Designing a minibinder for LivF

How can a small protein cover exposed hydrophobic side chains while accommodating the acidic and basic groups scattered among them? That is the problem posed by this site on LivF, the ATP-binding protein of a bacterial high-affinity branched-chain amino acid transporter.

Target sequence: MPILADSTPLLSIDAIDVHYGAVQALYGVSLAVHAGEVVSVLGGNASGKSTTLKSVLGLVSPTRGRIRLDGREIHGRRPADVIDLGLASVPEGRRVFPAMSVEENLLLGAYPRRKEKAAIAQDLAEVFEVFPRLAERRAQAAGTLSGGEQQMLALGRAWLRRGRLVCIDEPSMGLSPRFVDTVYDVLFRWKAAGQTILLVEQNARIALELADRAYVLQHGHVVLAGNAADLAADPAVQRAYLGAA

Starting binder, 94 residues: DSEEIKEKIEKFLEEFLKGFLKDLFDDDDDDDDDDEDDKLYDELFDDLIYAYMQLQFADPDEIAEIIRELRKKLRKLKKSGKFKDNELFRAFLQ

Co-folded model of the target and the binder:
């Protein structure tokens, strides 16, 4: 079943410009994510991929254009308002509350659903089944986990939000190959469950393996877009982004 | 230095959030809260979470602004009367 075109996207970014002071970071960037779709935004450093995600999350306001989530305009809204509309995020960098326990960190993700106590208990049990190392350490302070374990914790926390859209910022960065595989095994599991995902990644190979469609950003412009398989076969993409295998 | 200040604020917020979670997910409680007040506290909680997350990625120039916004939100929560003062909380608001 094609997932194209004539359905309303869950997320739409329509020709946004973004500035940091006098420096323009995004130039008329457009992209869409449909419900049930995994979309990757690829590019090197300073390509605009993280700025694109920050604009969706309400951390940066576009100077022109609009962003809609589930038919509602979200550009310029506070992050809390965007979360309430059904967005979850997995941010880049340190992702945990280090003095809080593993379980406490996970439950922060479920806070918007806090009245659904039975469903949260079931979802928490699922997270511990997927991540047995977290289950073993559920009462332990999150700061004592390895970086890869902290990344697993951040994923579990975002899952507990049960959002319509999960925005993920470079989830493989700084991880050993083993932990990268673990992260993507989880993301493939989310895709198989029908989770809508917007992924920002510099590692184009594995991001294209996960994605249904992708956008390639360069210097704040969308320079390529399309079906992930087509982009993975594109000689320009292979030369620029898939060279190390 | 700004990194040391950042760490103290993060620790304070973690202790605050632990208390908040305990009150919300305590298994002896299903009778209690008015729906109208819940919406106000949801908004403040979410704002605090996102200010905290911004602090994790802030450069030194941004830290002071984020701290100012956190203090503003916490004063609003204190005025609501549903969060109990402690010495660290009062010091953070100064």

All structures and binding effects here are computed, and none has been tested experimentally. Each mutant is built from and compared with the incumbent, the best design so far. Residues belong to the binder unless marked as the target's.

Problem: In helix 1, L24 touches target R114. In helix 2, D46 lies against target A80 near target D84, and Q56 has no lasting contact. How does L24Y/D46N/Q56A compare with the start?

Solution: It is predicted to outperform the start and becomes the incumbent. Y24 retains its contact, A56 meets target R95, and N46 hydrogen-bonds to the target's D84 and A80 backbone. Trading charge repulsion for hydrogen bonds plausibly helps, though no replacement is isolated.

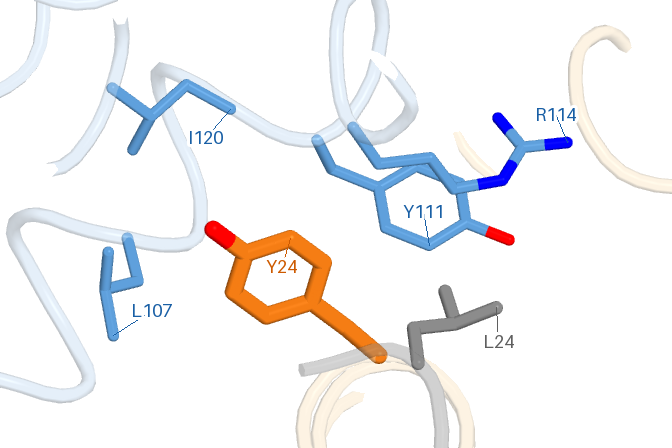
L24Y near target Y111 and R114, with the old side chain gray, the new one orange and target residues blue. Each close-up shows one of several predicted models, with close polar atoms joined by dashes; the text goes by what most predictions agree on, which may be fewer bonds.

Problem: In helix 2, Y52 touches target R95 and F97 and hydrogen-bonds to the target's V96 backbone, while M53 touches target P91. Would you keep Y52N/M53L?

Solution: Predicted binding hardly shifts, so the incumbent stays. N52 retains only target F97, while L53 adds target L59 and R95. Loss and gain may cancel.

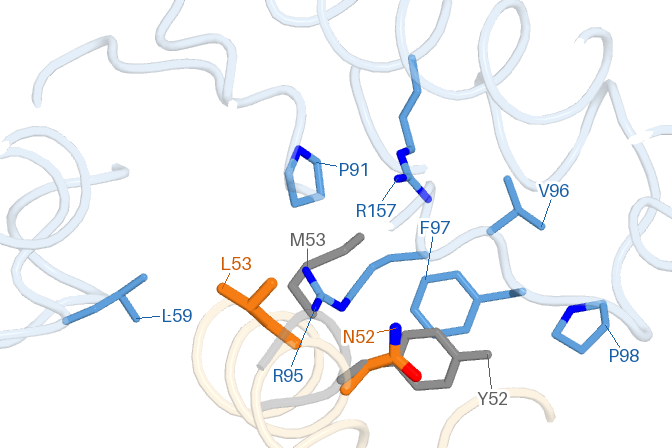
Y52N/M53L beside target L59, P91, R95 and F97.

Problem: In helix 1, E14 rests on target F97, A99 and M100 and hydrogen-bonds to the target's A99 backbone. K18 touches target M100, and loop residue D32 has no regular partner. Would E14A/K18N/D32N hold more firmly?

Solution: No, far less firmly by prediction, and no reliable bound arrangement emerges. Alanine cannot make the glutamate's hydrogen bond, which is one possible cause.

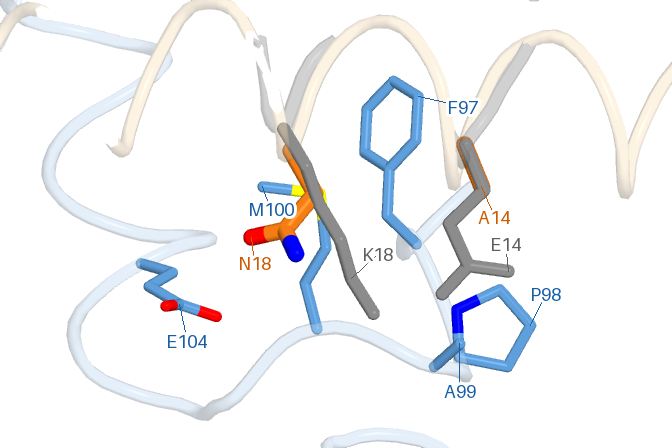
E14A/K18N near target F97, A99, M100 and E104.

Problem: E14 meets the target's F97 to M100 loop. In helix 2, E43 forms a salt bridge with target R78, and Q54 touches target L59. What does E14N/E43D/Q54N do to the complex?

Solution: It greatly weakens the modelled complex. N54 keeps its contact, but N14 touches only target F97, and D43 loses its bridge and sits near the like-charged target D84. Shorter reach at 14 and 43 may be responsible.

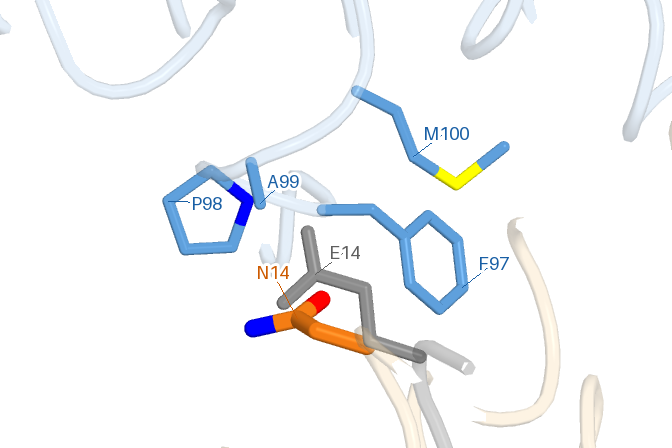
E14N beside target F97 to M100.

Problem: E14, Y24 and E43 contact the target's A99 loop, R114 and R78, respectively. Could E14D/Y24L/E43P boost affinity?

Solution: No, predicted binding falls sharply, and the binder cannot be placed with confidence. Aspartate may be too short to reach the loop, and proline may disrupt helix 2.

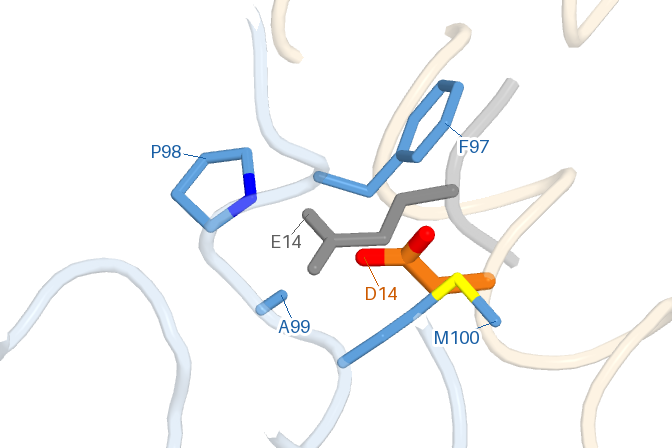
E14D with target F97 to M100.

Problem: E14 both lies along that target loop and hydrogen-bonds to it. How does E14I alone compare with the incumbent?

Solution: It is expected to underperform. I14 still touches target F97, A99 and M100 but lacks the hydrogen bond, suggesting that glutamate's polar tip matters beyond simple packing.

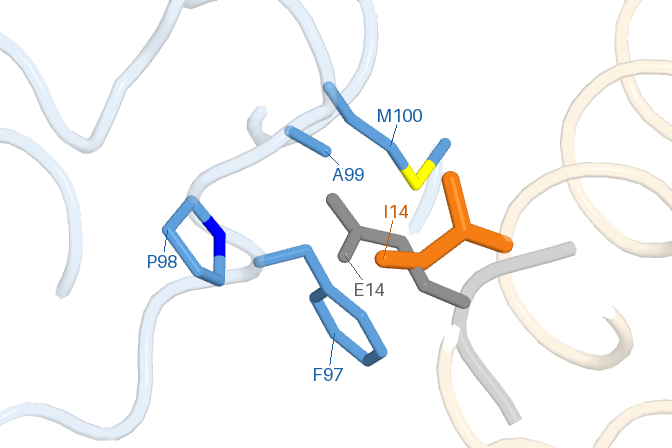
E14I against target F97, A99 and M100.

Problem: F57, in helix 2, only grazes target E92 and G93. Would you keep F57Y or drop it?

Solution: Either way, computed binding is about level, and the incumbent stays. Y57 meets target K54, a contact that apparently adds little.

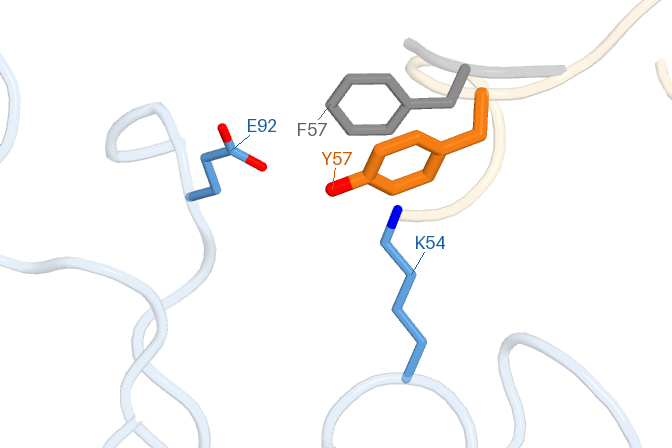
F57Y near target K54 and E92, with the old binder laid onto the new pose.

Problem: E10 in helix 1 forms a salt bridge with target R95. In helix 2, D42 pairs with target R114, and F45 covers target L108 and Y111. Would E10K/D42E/F45L grip more firmly?

Solution: No, the predicted grip is far weaker, with no dependable placement. Lysine would face a positive arginine, and leucine offers less surface than phenylalanine, but the replacements' effects cannot be separated.

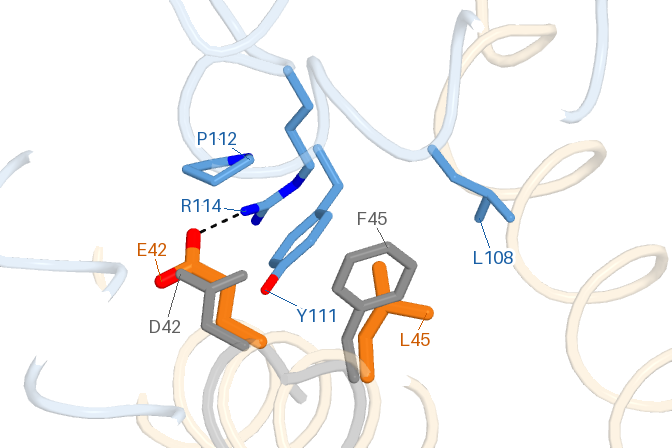
D42E/F45L near target L108, Y111 and R114.

Problem: Y52 contacts target R95, V96 and F97, while F57 skims target E92 and G93. What does Y52F/F57Y do to the complex?

Solution: It strengthens the modelled complex, and both replacements carry forward. F52 gives up the hydrogen bond to target V96 but lies along target R95 through P98. Y57 only brushes target E92, and F25 gains contacts. Since F57Y alone is neutral, Y52F probably drives the gain, perhaps by seating the ring better, though the two may cooperate.

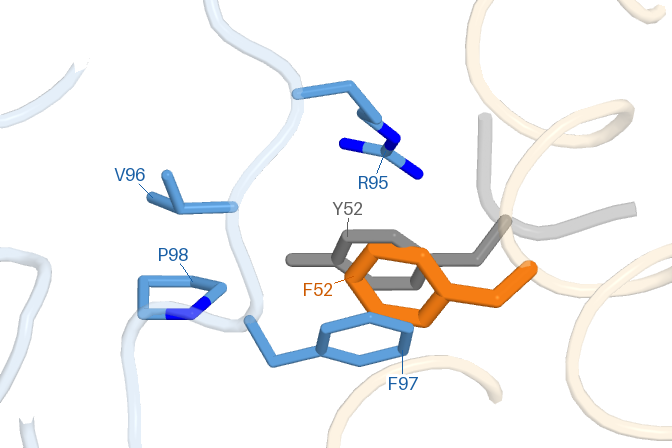
Y52F alongside target R95 to P98.

Problem: K22, in helix 1, has no persistent target partner. Could K22R boost affinity?

Solution: No, predicted binding stays level, and the incumbent remains. R22 finds no partner either, consistent with a position outside the interface.

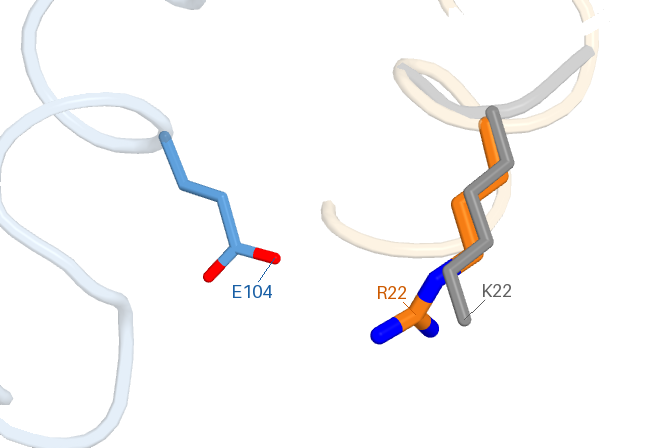
K22R with target E104.

Problem: E10 pairs with target R95, E14 holds the target's A99 loop, and F45 covers target L108 and Y111. How does E10K/E14V/F45L measure up?

Solution: It is predicted to fall far below the incumbent, leaving no trustworthy arrangement to inspect. Charge reversal, a lost hydrogen bond and reduced hydrophobic cover could all contribute.

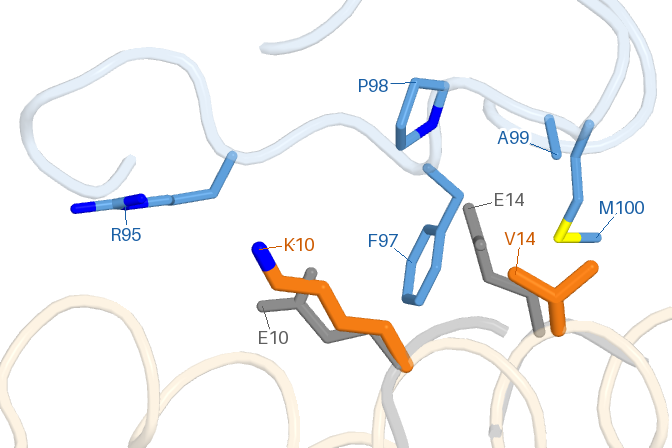
E10K/E14V near target R95, F97 and A99.

Problem: K18 touches target M100 and E104, its helix 1 neighbour L21 touches target E104, L107 and L108, and F52 lines target R95 through P98. Would you keep K18Q/L21V/F52A?

Solution: Drop it, as predicted binding suffers. Q18 gains a hydrogen bond to target E104 and V21 keeps its partners, but A52 reaches only target F97. Losing the ring is a plausible cause.

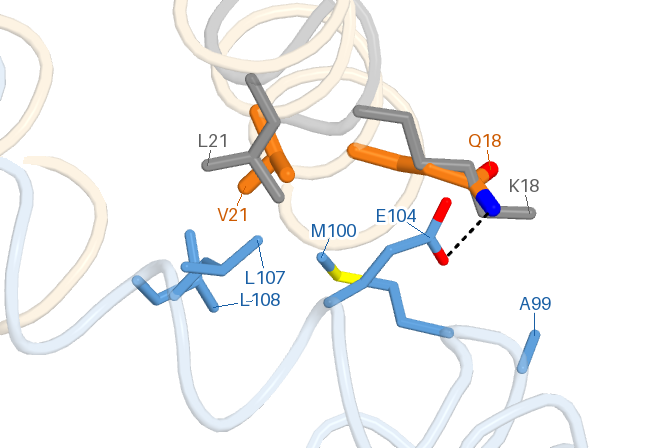
K18Q/L21V beside target M100, E104, L107 and L108.

Problem: With F52 spanning target R95 through P98, would F52A alone hold more firmly?

Solution: No, less firmly in the model. A52 again retains only target F97, and E43 loses its bridge to target R78. Removing the ring is thus costly by itself, probably because a methyl group cannot cover this loop.

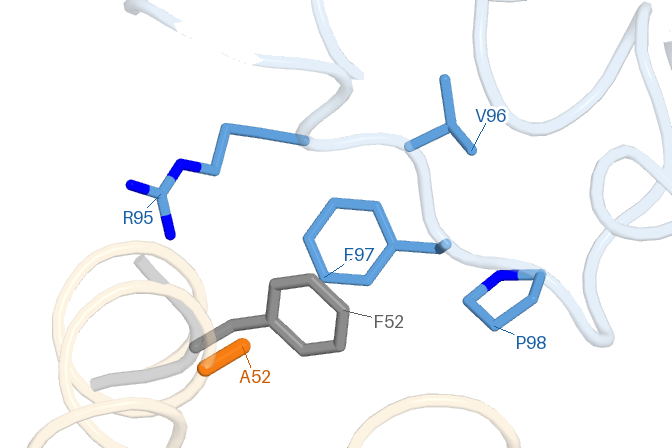
F52A beside target R95 to P98.

Problem: L21 rests on target E104, L107 and L108, D35 in helix 2 has no stable contact, and E43 pairs with target R78. What does L21F/D35L/E43D do to the complex?

Solution: It weakens predicted binding. F21 and L17 both lose target L108, L35 stays unengaged, and D43 again trades the salt bridge for a place near target D84. An ill-fitting ring, repulsion or both may be responsible.

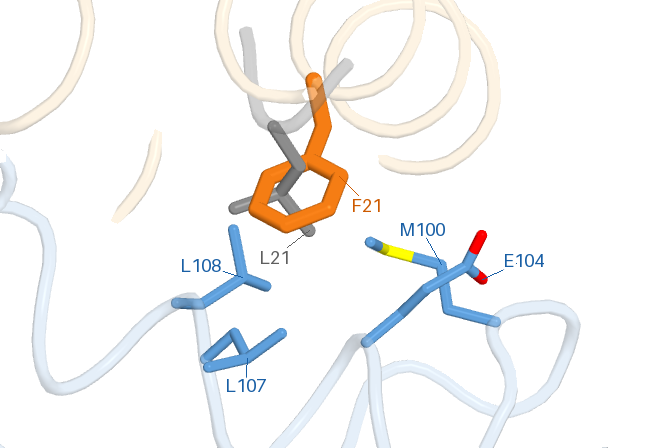
L21F near target E104, L107 and L108.

Problem: I49, in helix 2, sits against target F97. Could I49M boost affinity?

Solution: Yes, predicted binding rises, and this mutant becomes the incumbent. M49 touches the same ring, while E14 adds a hydrogen bond to the target's M100 backbone and F45 reaches target P112. L17 and F25 lose some contacts. Flexible, unbranched methionine may let the helices settle better, though its own contact does not explain the gain.

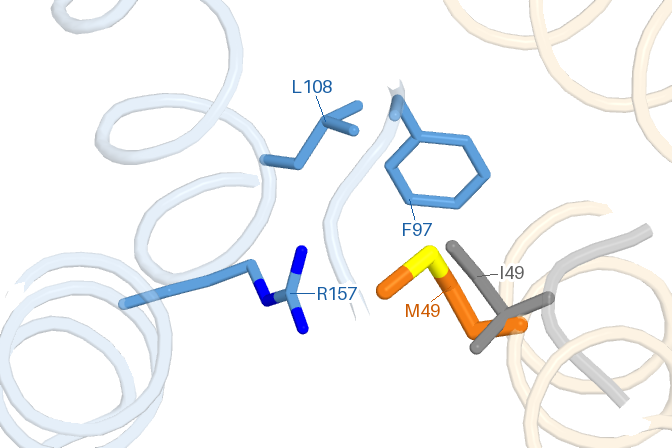
I49M with target F97, L108 and R157.

Problem: F20, in helix 1, touches target Y111. N46 touches target A80 and I83 and hydrogen-bonds to target A80 and D84. How does F20V/N46S compare with the incumbent?

Solution: It is expected to bind less well. V20 still meets target Y111, but S46 merely touches target A80, without either hydrogen bond. Serine may be too short, although the smaller residue at 20 could also matter.

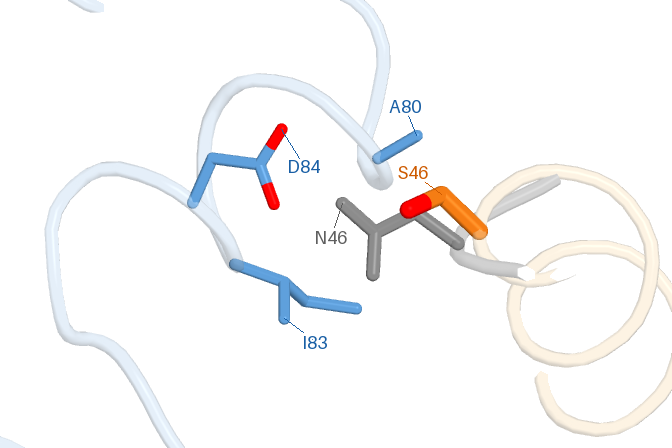
N46S near target A80, I83 and D84.

Problem: K18 touches target M100 and forms a salt bridge with target E104, F20 meets target Y111, and M53 lies against target L57, L59 and P91. Would you keep K18Q/F20L/M53L?

Solution: Keep it, as predicted binding improves. Q18 exchanges the salt bridge for a hydrogen bond to target E104, both leucines retain their predecessors' partners, and D38 gains a backbone hydrogen bond to target R114. A subtly better fit is plausible, but no single replacement can take the credit.

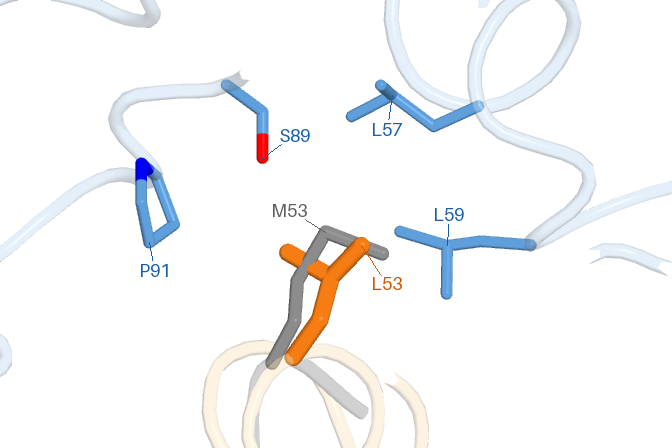
M53L among target L57, L59, S89 and P91.

This last mutant is the best design overall, predicted to bind far better than the start and with a confidently modelled interface. It carries K18Q/F20L/L24Y/D46N/I49M/Y52F/M53L/Q56A/F57Y.

Final sequence: DSEEIKEKIEKFLEEFLQGLLKDYFDDDDDDDDDDEDDKLYDELFNDLMYAFLQLAYADPDEIAEIIRELRKKLRKLKKSGKFKDNELFRAFLQ

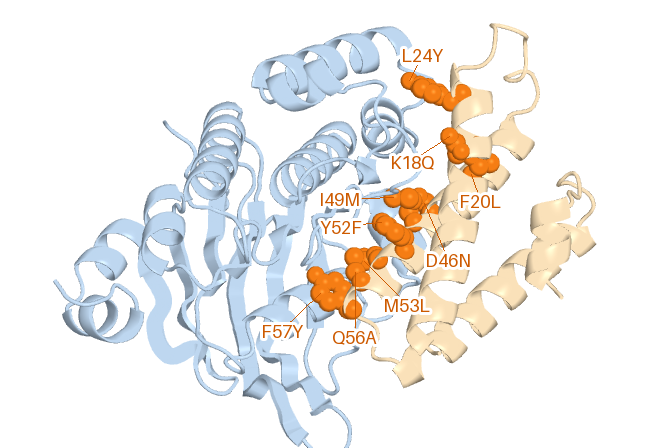
The whole final complex, with the target pale blue, the binder pale orange and side chains that differ from the start as orange spheres.

What does LivF want from a binder? The predictions favor two helices that surround target F97 with hydrophobic side chains: L17, methionine at 49 and phenylalanine at 52. Beside them, L20, L21 and F45 cover the target's L108 and Y111 patch, while L53 covers the target's L57, L59 and P91.

Among polar groups, the predictions favor glutamate at 14 to reach the target's A99 and M100 backbone. The favored combinations also place neutral amides at 46 and 18, opposite target D84 and E104, and retain acidic residues at 10 and 42, opposite target R95 and R114.

They argue most directly against isoleucine at 14 and alanine at 52, and every mutant lacking E14 fares worse. With less certainty, because these replacements come in groups, they also disfavor lysine at 10, aspartate or proline at 43, leucine at 45, serine at 46 and a bulky ring at 21.